User: The target is a DUF1569 domain-containing protein, and the binder is a 65-residue minibinder.

Target sequence: MALPNIFNKDISEKVIQRIDHLKVDTQPNWGKMNVSEMLAHCNVAYEMVYENKHPKPNFFMKLMMKSFVKKIVTSETPYKHNAQTAPSFKIKNSRNFQTEKIRLIDYINKTQQLGASNFDNKESHSFGKLSIKEWNNMFYKHLDHHLNQFGV

Starting binder: MREVIKAFIKATKKLRKIIKKIIKEGLVSKKEAKKLKKMVKDVESAIDFLFNYLKNGPKIDSNEQ

Structure prediction before any mutation:
């Protein structure tokens, strides 16, 4: 089943509305992250697109990521609960709720405003070039998964 | 998927062995040997990734820990 189109303004606004329901003390339905860590964790996905602070995988690691991880992150299939976390996505220090929330909302809006055509065949951090559909699935599925984790 | 991953581990171990032999036998310059030693480290990291994948599944975004 096709996932919602995060490049559509109506869809991105609905995701932002879910984020706006979060409070600093919102408890997860599963996992060990607090809400501030979850927001920071979601921000890492956008940092890998827009920032130059996450080391890129070497040739062999990129081959492994493309062979064994790409389909999981770009398919329509929901993530399983309690799956392993890639090291770059682990949050190592305390995070400010409001700062991470505003930052995530800004990334979501930036992505929607740039539009889907900006992402067609764009090189990803770990998986080579991705189609518009693959980018959409990766962005939406990750957000949806963690928003569900926190009951919103 | 497990059989594909096992095959990749086997092939990657063979690659590591060949590279180490080339370095040991002095078949390349000192500058080239340094590049190959880096490649061996990268290959070893890939082997560790594959073993962990077999044992624990993929490392993706967090929903635990």
């Amino acid at each position: 089943m096709a996932l919602p189109n995060i490049f559509n303004k109506d869809i991105s606004e609905k995701v932002i509305q879910r984020i706006d329901h979060l409070k600093v003390d919102t408890q997860p339905n599963w996992g060990k992250m607090n809400v501030s860590e979850m927001l920071a964790h979601c921000n890492v996905a956008y940092e890998m697109v827009y920032e130059n602070k996450h080391p890129k995988p070497n040739f062999f690691m990129k081959l492994m990521m493309k062979s064994f991880v790409k389909k999981i992150v770009t398919s329509e299939t929901p993530y399983k609960h309690n799956a392993q976390t890639a090291p770059s996505f682990k949050i190592k220090n305390s995070r400010n709720f409001q700062t991470e929330k505003i930052r995530l909302i800004d990334y979501i809006n930036k992505t929607q405003q740039l539009g889907a055509s900006n992402f067609d065949n764009k090189e990803s951090h770990s998986f080579g070039k991705l189609s518009i559909k693959e980018w959409n699935n990766m962005f939406y599925k990750h957000l949806d998964h963690h928003l569900n984790q926190f009951g919103v | 998927m497990r059989e594909v991953i096992k095959a990749f581990i086997k092939a990657t171990k063979k690659l590591r062995k060949i590279i180490k032999k080339i370095i040991k036998e002095g078949l390349v310059s000192k500058k080239e040997a340094k590049k190959l030693k880096k490649m061996v480290k990268d290959v070893e990291s890939a082997i560790d990734f594959l073993f962990n994948y077999l044992k624990n599944g993929p490392k993706i975004d967090s929903n635990e820990q």

What is the site like?

Advisor: The binder's two helices meet a hydrophobic target helix carrying Phe60, Met64 and Phe68. Its C-terminal tail runs along the target's loop around Gln84 and reaches toward the target's His41, His142, His145 and His146. All structures and binding effects here are computed, not measured. Each trial builds on the best design so far, the incumbent.

User: Binder Lys59, in the tail, rests against target Gln84. Would a K59P variant be predicted to lose grip?

Advisor: No, its predicted grip tightens, and K59P joins the incumbent. Pro59 still touches Gln84. Further along, binder Gln65 gains a backbone hydrogen bond with target Lys32, though binder Asp61 loses its bond to target His142. Proline restricts the backbone and may hold the tail in a shape suited to binding.

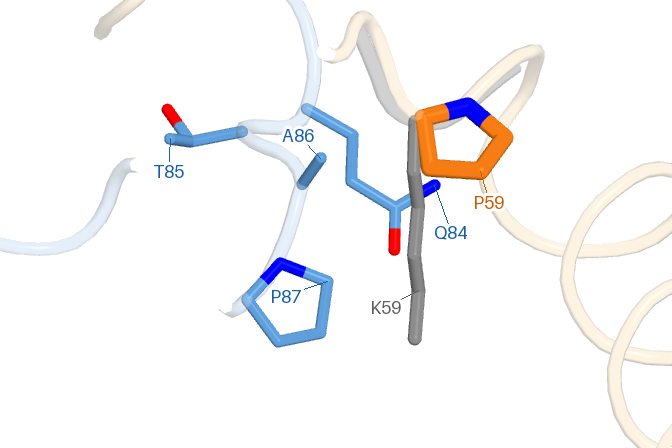
K59P beside target Gln84 and Ala86, with the old side chain gray, the new one orange and target residues blue. Each close-up shows one of several predicted models, with close polar atoms joined by dashes; only those that persist from model to model count as bonds in the text.

User: Phe8, on the binder's first helix, contacts target Met64 and Phe68. Is F8A tolerated without loss of predicted affinity?

Advisor: No, predicted affinity falls sharply, and the variant has no reliable placement on the target. Alanine's methyl group probably leaves bare the hydrophobic surface that the ring covers.

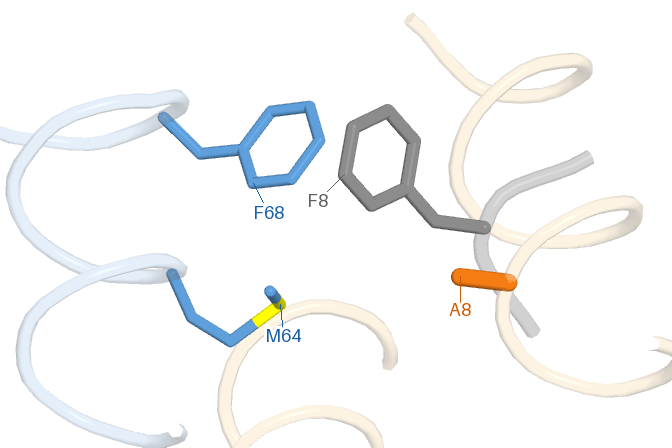
F8A laid onto the earlier design's pose, near target Met64 and Phe68.

User: Tail residue Asp61 touches target Phe89. What would you anticipate for binding with D61P?

Advisor: Essentially no predicted change, so the incumbent stands. Pro61 nestles among target Val73, Tyr79, Phe89 and His142, and its backbone hydrogen-bonds to His41 and His142. Losses elsewhere may offset this, including binder Ile60's contact with target Ile72.

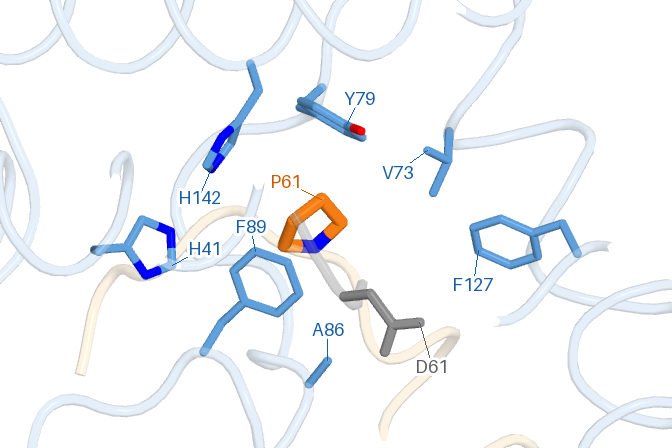
D61P among target His41, Val73, Tyr79, Phe89 and His142.

User: Tail residue Asn63 hydrogen-bonds to target His145 and, through its backbone, His41. Would N63W be expected to mature affinity?

Advisor: No, it erodes predicted affinity. Trp63 instead lies against target Thr85 and makes a backbone hydrogen bond there. The indole is probably too bulky for the space by the histidines.

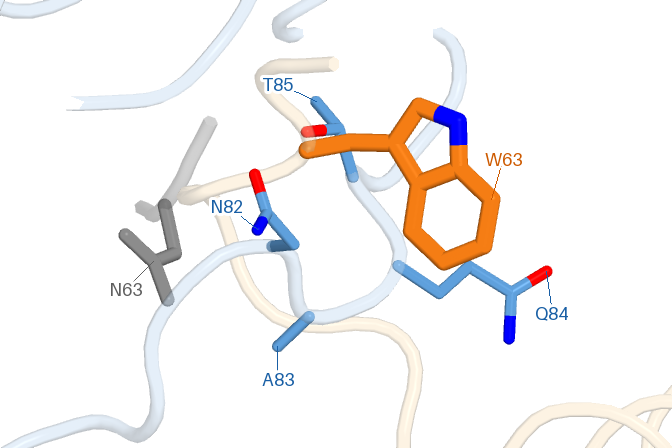
N63W near target Asn82 and Thr85, with the old binder laid onto the new pose.

User: Asp42, on the binder's second helix, touches and hydrogen-bonds to target Asn58. Should D42N be considered a predicted gain-of-binding variant?

Advisor: No, it is predicted to lose binding. Asn42 keeps those interactions, while distant binder Gln65 loses its backbone bond with target Lys32. The negative charge may matter, but the local contacts do not explain the decline.

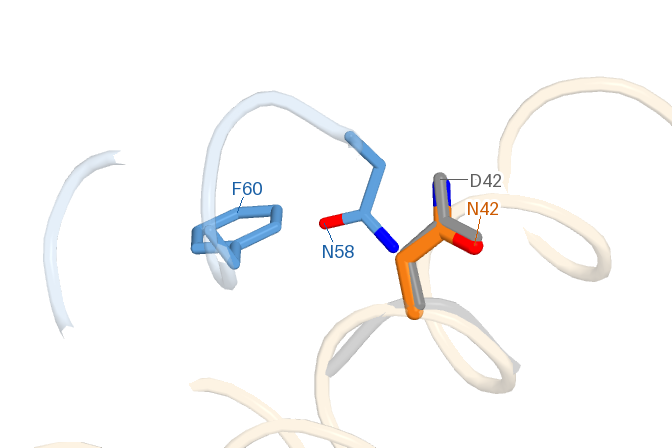
D42N beside target Asn58 and Phe60.

User: Second-helix Phe49 sits against target Met61, Met64, Met65 and Val69. Sort F49W by prediction: stronger binder, weaker binder or no change.

Advisor: No change in predicted binding, so Phe49 stays. Trp49 trades target Met65 for Phe68 and keeps the rest. Flexible methionines may let this patch accept either aromatic ring.

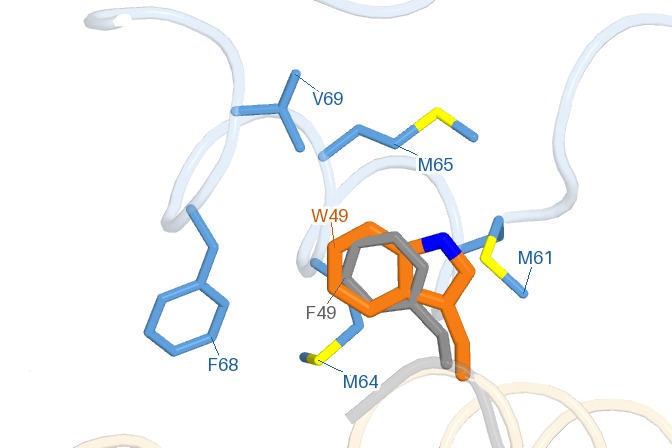
F49W among target Met61, Met64, Met65, Phe68 and Val69.

User: Second-helix Ala46 touches target Phe60. If A46T were made, would you expect it to lose grip?

Advisor: No, its modelled grip stays about the same, and Ala46 remains. Thr46 keeps Phe60 and also reaches target Met64, while binder Asp42 loses its hydrogen bond to target Asn58. The gain and loss may cancel.

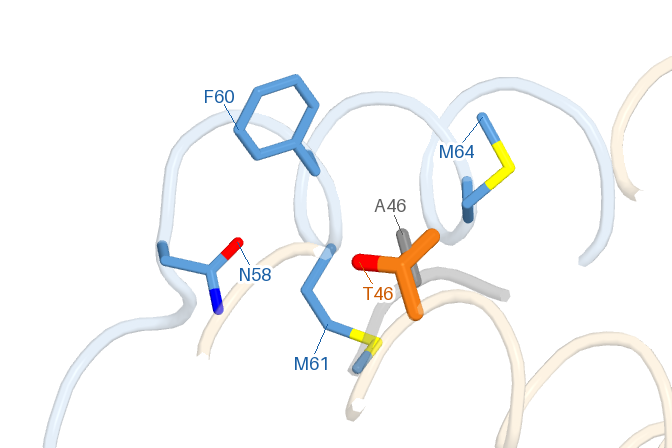
A46T near target Asn58, Phe60 and Met64.

User: Second-helix Asn52 hydrogen-bonds to target Gln84, and tail Asn63 to target His41 and His145. Is N52Y+N63Y predicted to be tolerated?

Advisor: No, computed affinity is lost. Tyr52 still bonds to Gln84 and now leans on it, but Tyr63 leaves the histidines and only grazes the target loops around Lys32 and Asn82. That echoes N63W, although neither tyrosine is tested alone.

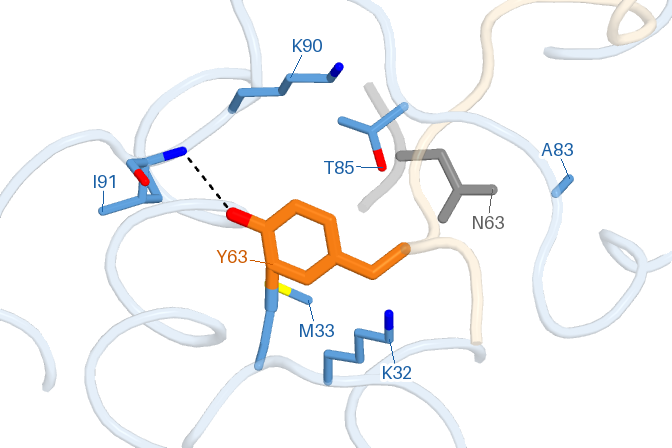
N63Y near target Lys32, Met33 and Ala83, with the old binder laid onto the new pose.

User: Second-helix Leu50 contacts target Met64 and Phe68. What outcome would you anticipate from L50W?

Advisor: A decline in predicted binding. Trp50 touches the same residues, while binder Asp42's hydrogen bond to target Asn58 shifts to its backbone. The larger ring may nudge the helix, though the contacts offer no clear cause.

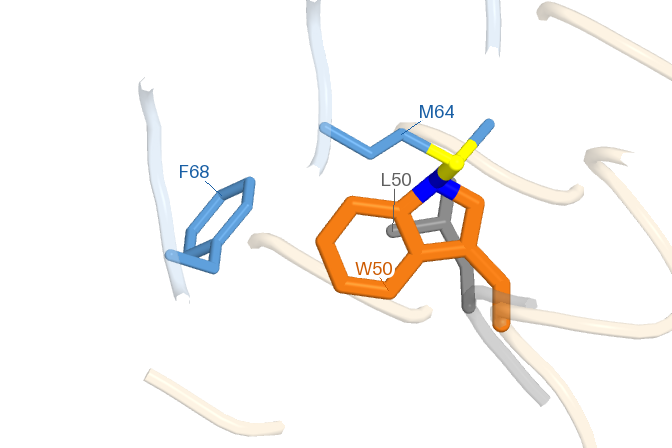
L50W beside target Met64 and Phe68.

User: D42F replaces the binder aspartate that bonds to target Asn58. Would it count as affinity-maturing in the predictions?

Advisor: No, it severely erodes predicted affinity. Phe42 lies against target Asn58 and Phe60, but its ring cannot supply the hydrogen bond, and some tail contacts disappear. Together with D42N, this suggests that both charge and hydrogen bonding are useful here.

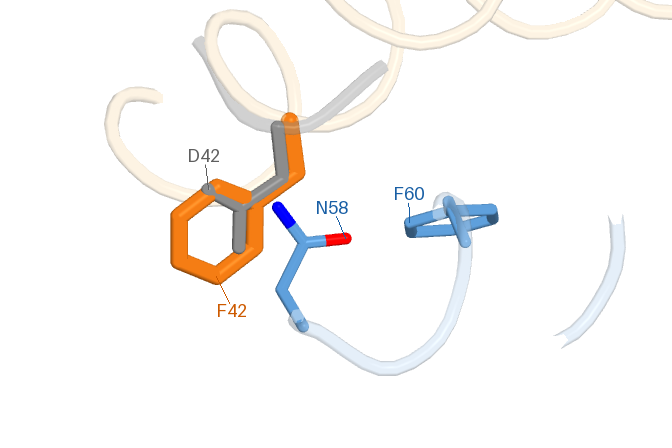
D42F beside target Asn58 and Phe60.

User: Binder Phe8 covers target Met64 and Phe68, and tail Pro58 touches target Ile72. Should F8I+P58M be expected to gain binding?

Advisor: No, predicted binding drops steeply, and no dependable bound arrangement emerges. Given F8A, losing the ring is a plausible cause, but replacing the rigid proline could also contribute.

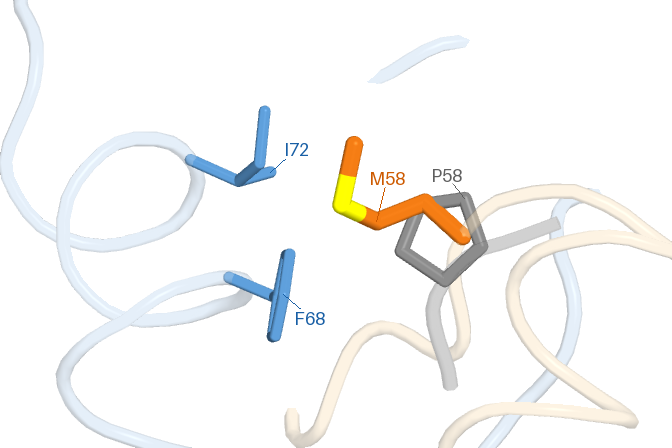
P58M near target Phe68 and Ile72.

User: First-helix Val4 touches target Phe68, and tail Asp61 touches target Phe89. Where do the predictions put V4R+D61P: stronger, weaker or unchanged?

Advisor: It is a stronger predicted binder, and both mutations enter the incumbent. Arg4 keeps the Phe68 contact and hydrogen-bonds to the backbone of target Ser67, while Pro61 repeats its earlier contacts. Since D61P alone is neutral, arginine probably supplies the gain, by itself or together with the proline. Its long stem can lie on a ring while its polar tip reaches further.

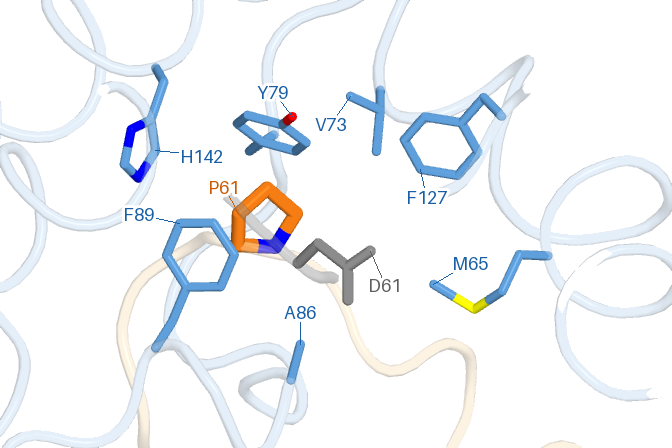
D61P among target Val73, Tyr79, Phe89 and His142.

User: First-helix Ile5 rests on target Phe68, and binder Ala46 on target Phe60. Would I5E+A46I be predicted to lose grip?

Advisor: Yes, its predicted grip loosens greatly, leaving its position on the target uncertain. Glutamate puts a charge against a hydrophobic ring, and isoleucine may crowd the space alanine occupies. Either or both could be responsible.

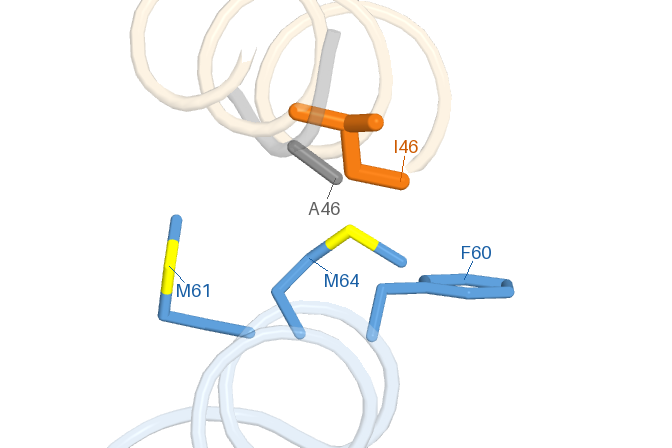
A46I near target Phe60, Met61 and Met64.

User: Second-helix Val43 contacts target Phe60. Is V43I tolerated without loss of computed affinity?

Advisor: Yes, and computed affinity even improves, so V43I is carried forward. Ile43 touches the same Phe60 and gains no new partner. Its extra carbon may simply fill the space beside the ring more snugly.

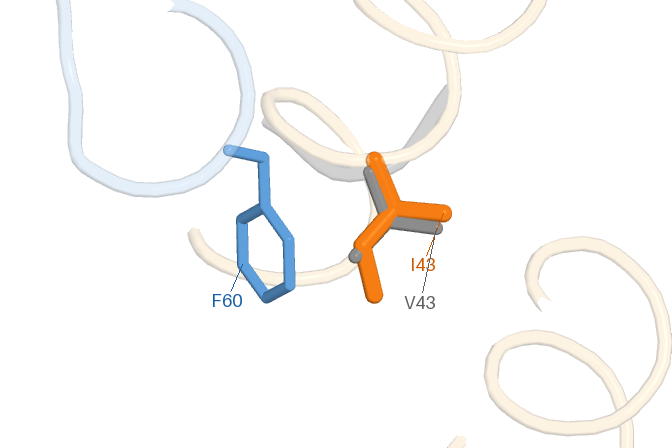
V43I beside target Phe60.

User: First-helix Thr12 makes no consistent contact with the target. What would you anticipate from T12L?

Advisor: An improvement in predicted binding, and the incumbent takes T12L. Leu12 reaches target Phe60, and binder Ser62 gains contact with target His145. The longer, nonpolar side chain probably extends the pocket that binder Leu15, Met39, Ile43 and Ala46 form around Phe60.

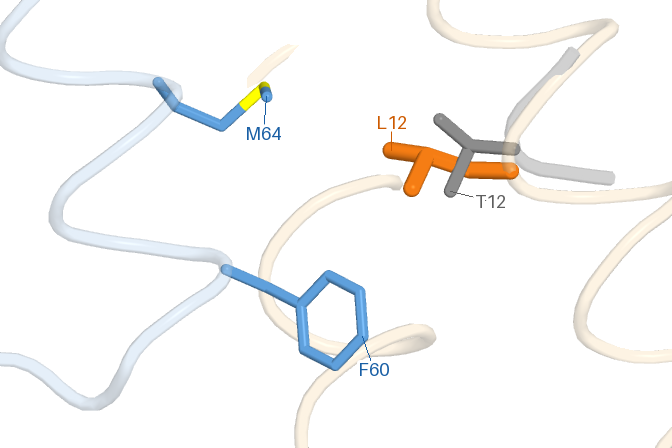
T12L near target Phe60 and Met64.

User: Binder Ala46 still touches target Phe60. Would A46F be a predicted affinity-maturing mutation?

Advisor: No, predicted affinity erodes badly, and no convincing complex forms in the model. With threonine tolerated and the isoleucine-containing variant faring poorly, this position seems to have room only for small side chains.

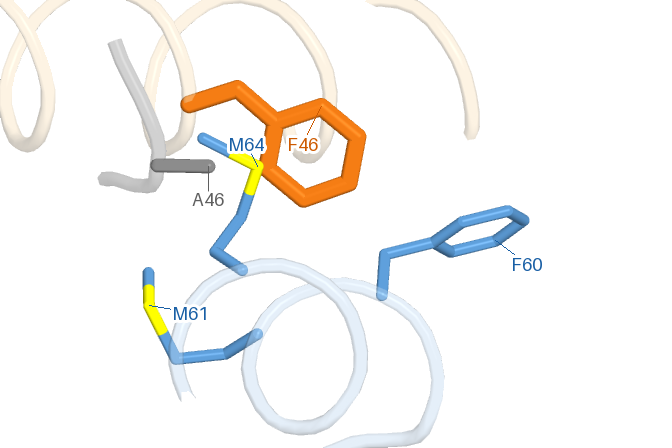
A46F near target Phe60, Met61 and Met64.

User: Binder Ile43 also lies against target Phe60. Should I43Y be expected to gain binding?

Advisor: No, it suffers a large predicted loss. Tyr43 touches Phe60, but binder Leu12, Leu15 and Met39 all lose contact with that ring. Tyrosine probably overfills the pocket and holds its neighbors away from the target.

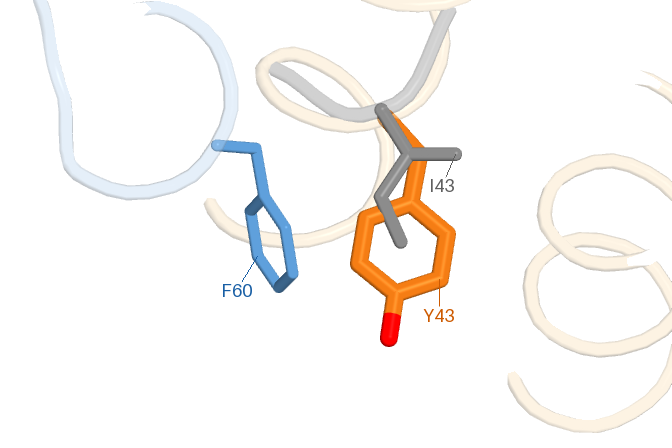
I43Y beside target Phe60.

User: The binder's N-terminal Met1 touches target Phe68. Tail Ile60 contacts target Tyr79 and Ala83 and pairs backbone to backbone with Gln84 and Ala86. Sort M1W+I60T by prediction: stronger, weaker or unchanged.

Advisor: A weaker predicted binder. Trp1 finds no lasting contact, while Thr60 keeps the backbone pairing and Tyr79 but loses Ala83. Both mutations appear to give up hydrophobic contact, and their effects cannot be separated.

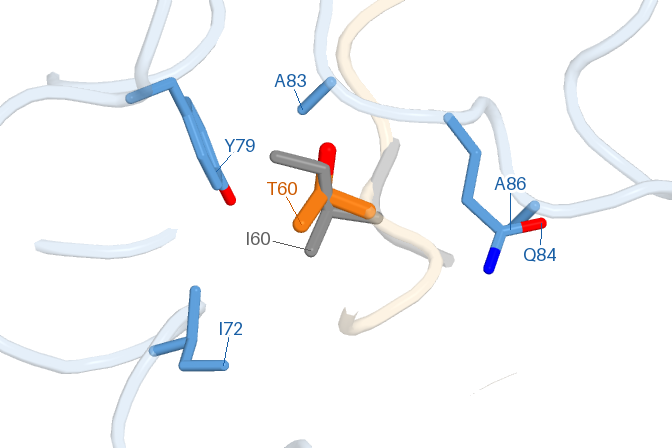
I60T among target Tyr79, Ala83, Gln84 and Ala86.

User: Binder Phe49 now contacts target Met61, Met64 and Met65, while binder Asn63 touches target Met33 and His146 and hydrogen-bonds to Gln149. Would F49W+N63V be expected to lose grip?

Advisor: No, its predicted grip stays about the same, so neither mutation is kept. Trp49 adds target Phe68 and Val69, and Val63 keeps Met33 and His146 without the hydrogen bond. As F49W alone is neutral in an earlier incumbent, compact size may matter more than polarity at position 63.

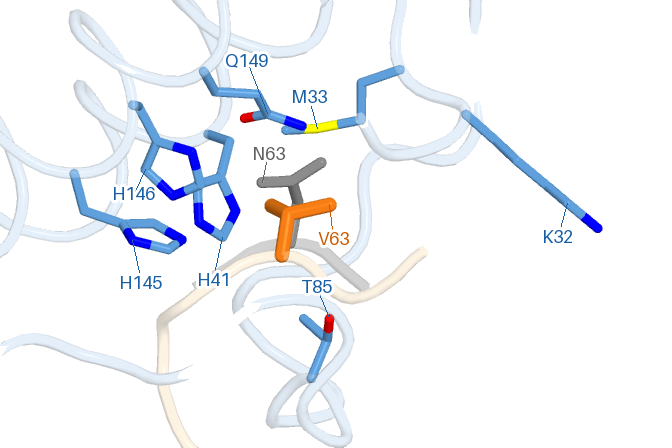
N63V near target Met33, His146 and Gln149.

User: Which design comes out best overall?

Advisor: The one carrying V4R+T12L+V43I+K59P+D61P. It is predicted to bind far better than the start, with a confidently modelled interface.

Final binder: MRERIKAFIKALKKLRKIIKKIIKEGLVSKKEAKKLKKMVKDIESAIDFLFNYLKNGPPIPSNEQ

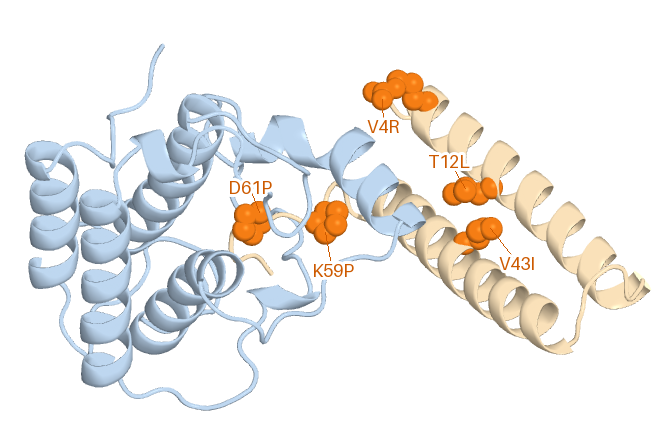
The whole final complex, with the target pale blue, the binder pale orange and side chains that differ from the start as orange spheres.

User: What does this target want from a binder?

Advisor: The predictions favor a closely fitted hydrophobic pocket around target Phe60, built from binder Leu12, Leu15, Met39, Ile43 and a small residue at 46. Moderate aliphatic growth helps at 12 and 43, whereas the aromatic rings tried at 43 and 46 are strongly disfavored. At the pocket's edge, binder Asp42 suits target Asn58 better than asparagine or phenylalanine does.

Over target Met64 and Phe68, they favor keeping binder Phe8 and Leu50, with phenylalanine or tryptophan at 49. Arginine appears useful at 4, although its bond to target Ser67 is absent from the final model. Keeping binder Met1 and Ile5 looks prudent, but that rests on paired mutations.

In the tail, they favor Pro59 and accept Pro61, on either side of Ile60, whose backbone pairs with target Gln84 and Ala86. Binder position 63 does best with a compact residue such as asparagine or valine. Overall, the predictions argue against removing the ring at 8 and against adding large rings at 42, 43, 46, 50 or 63.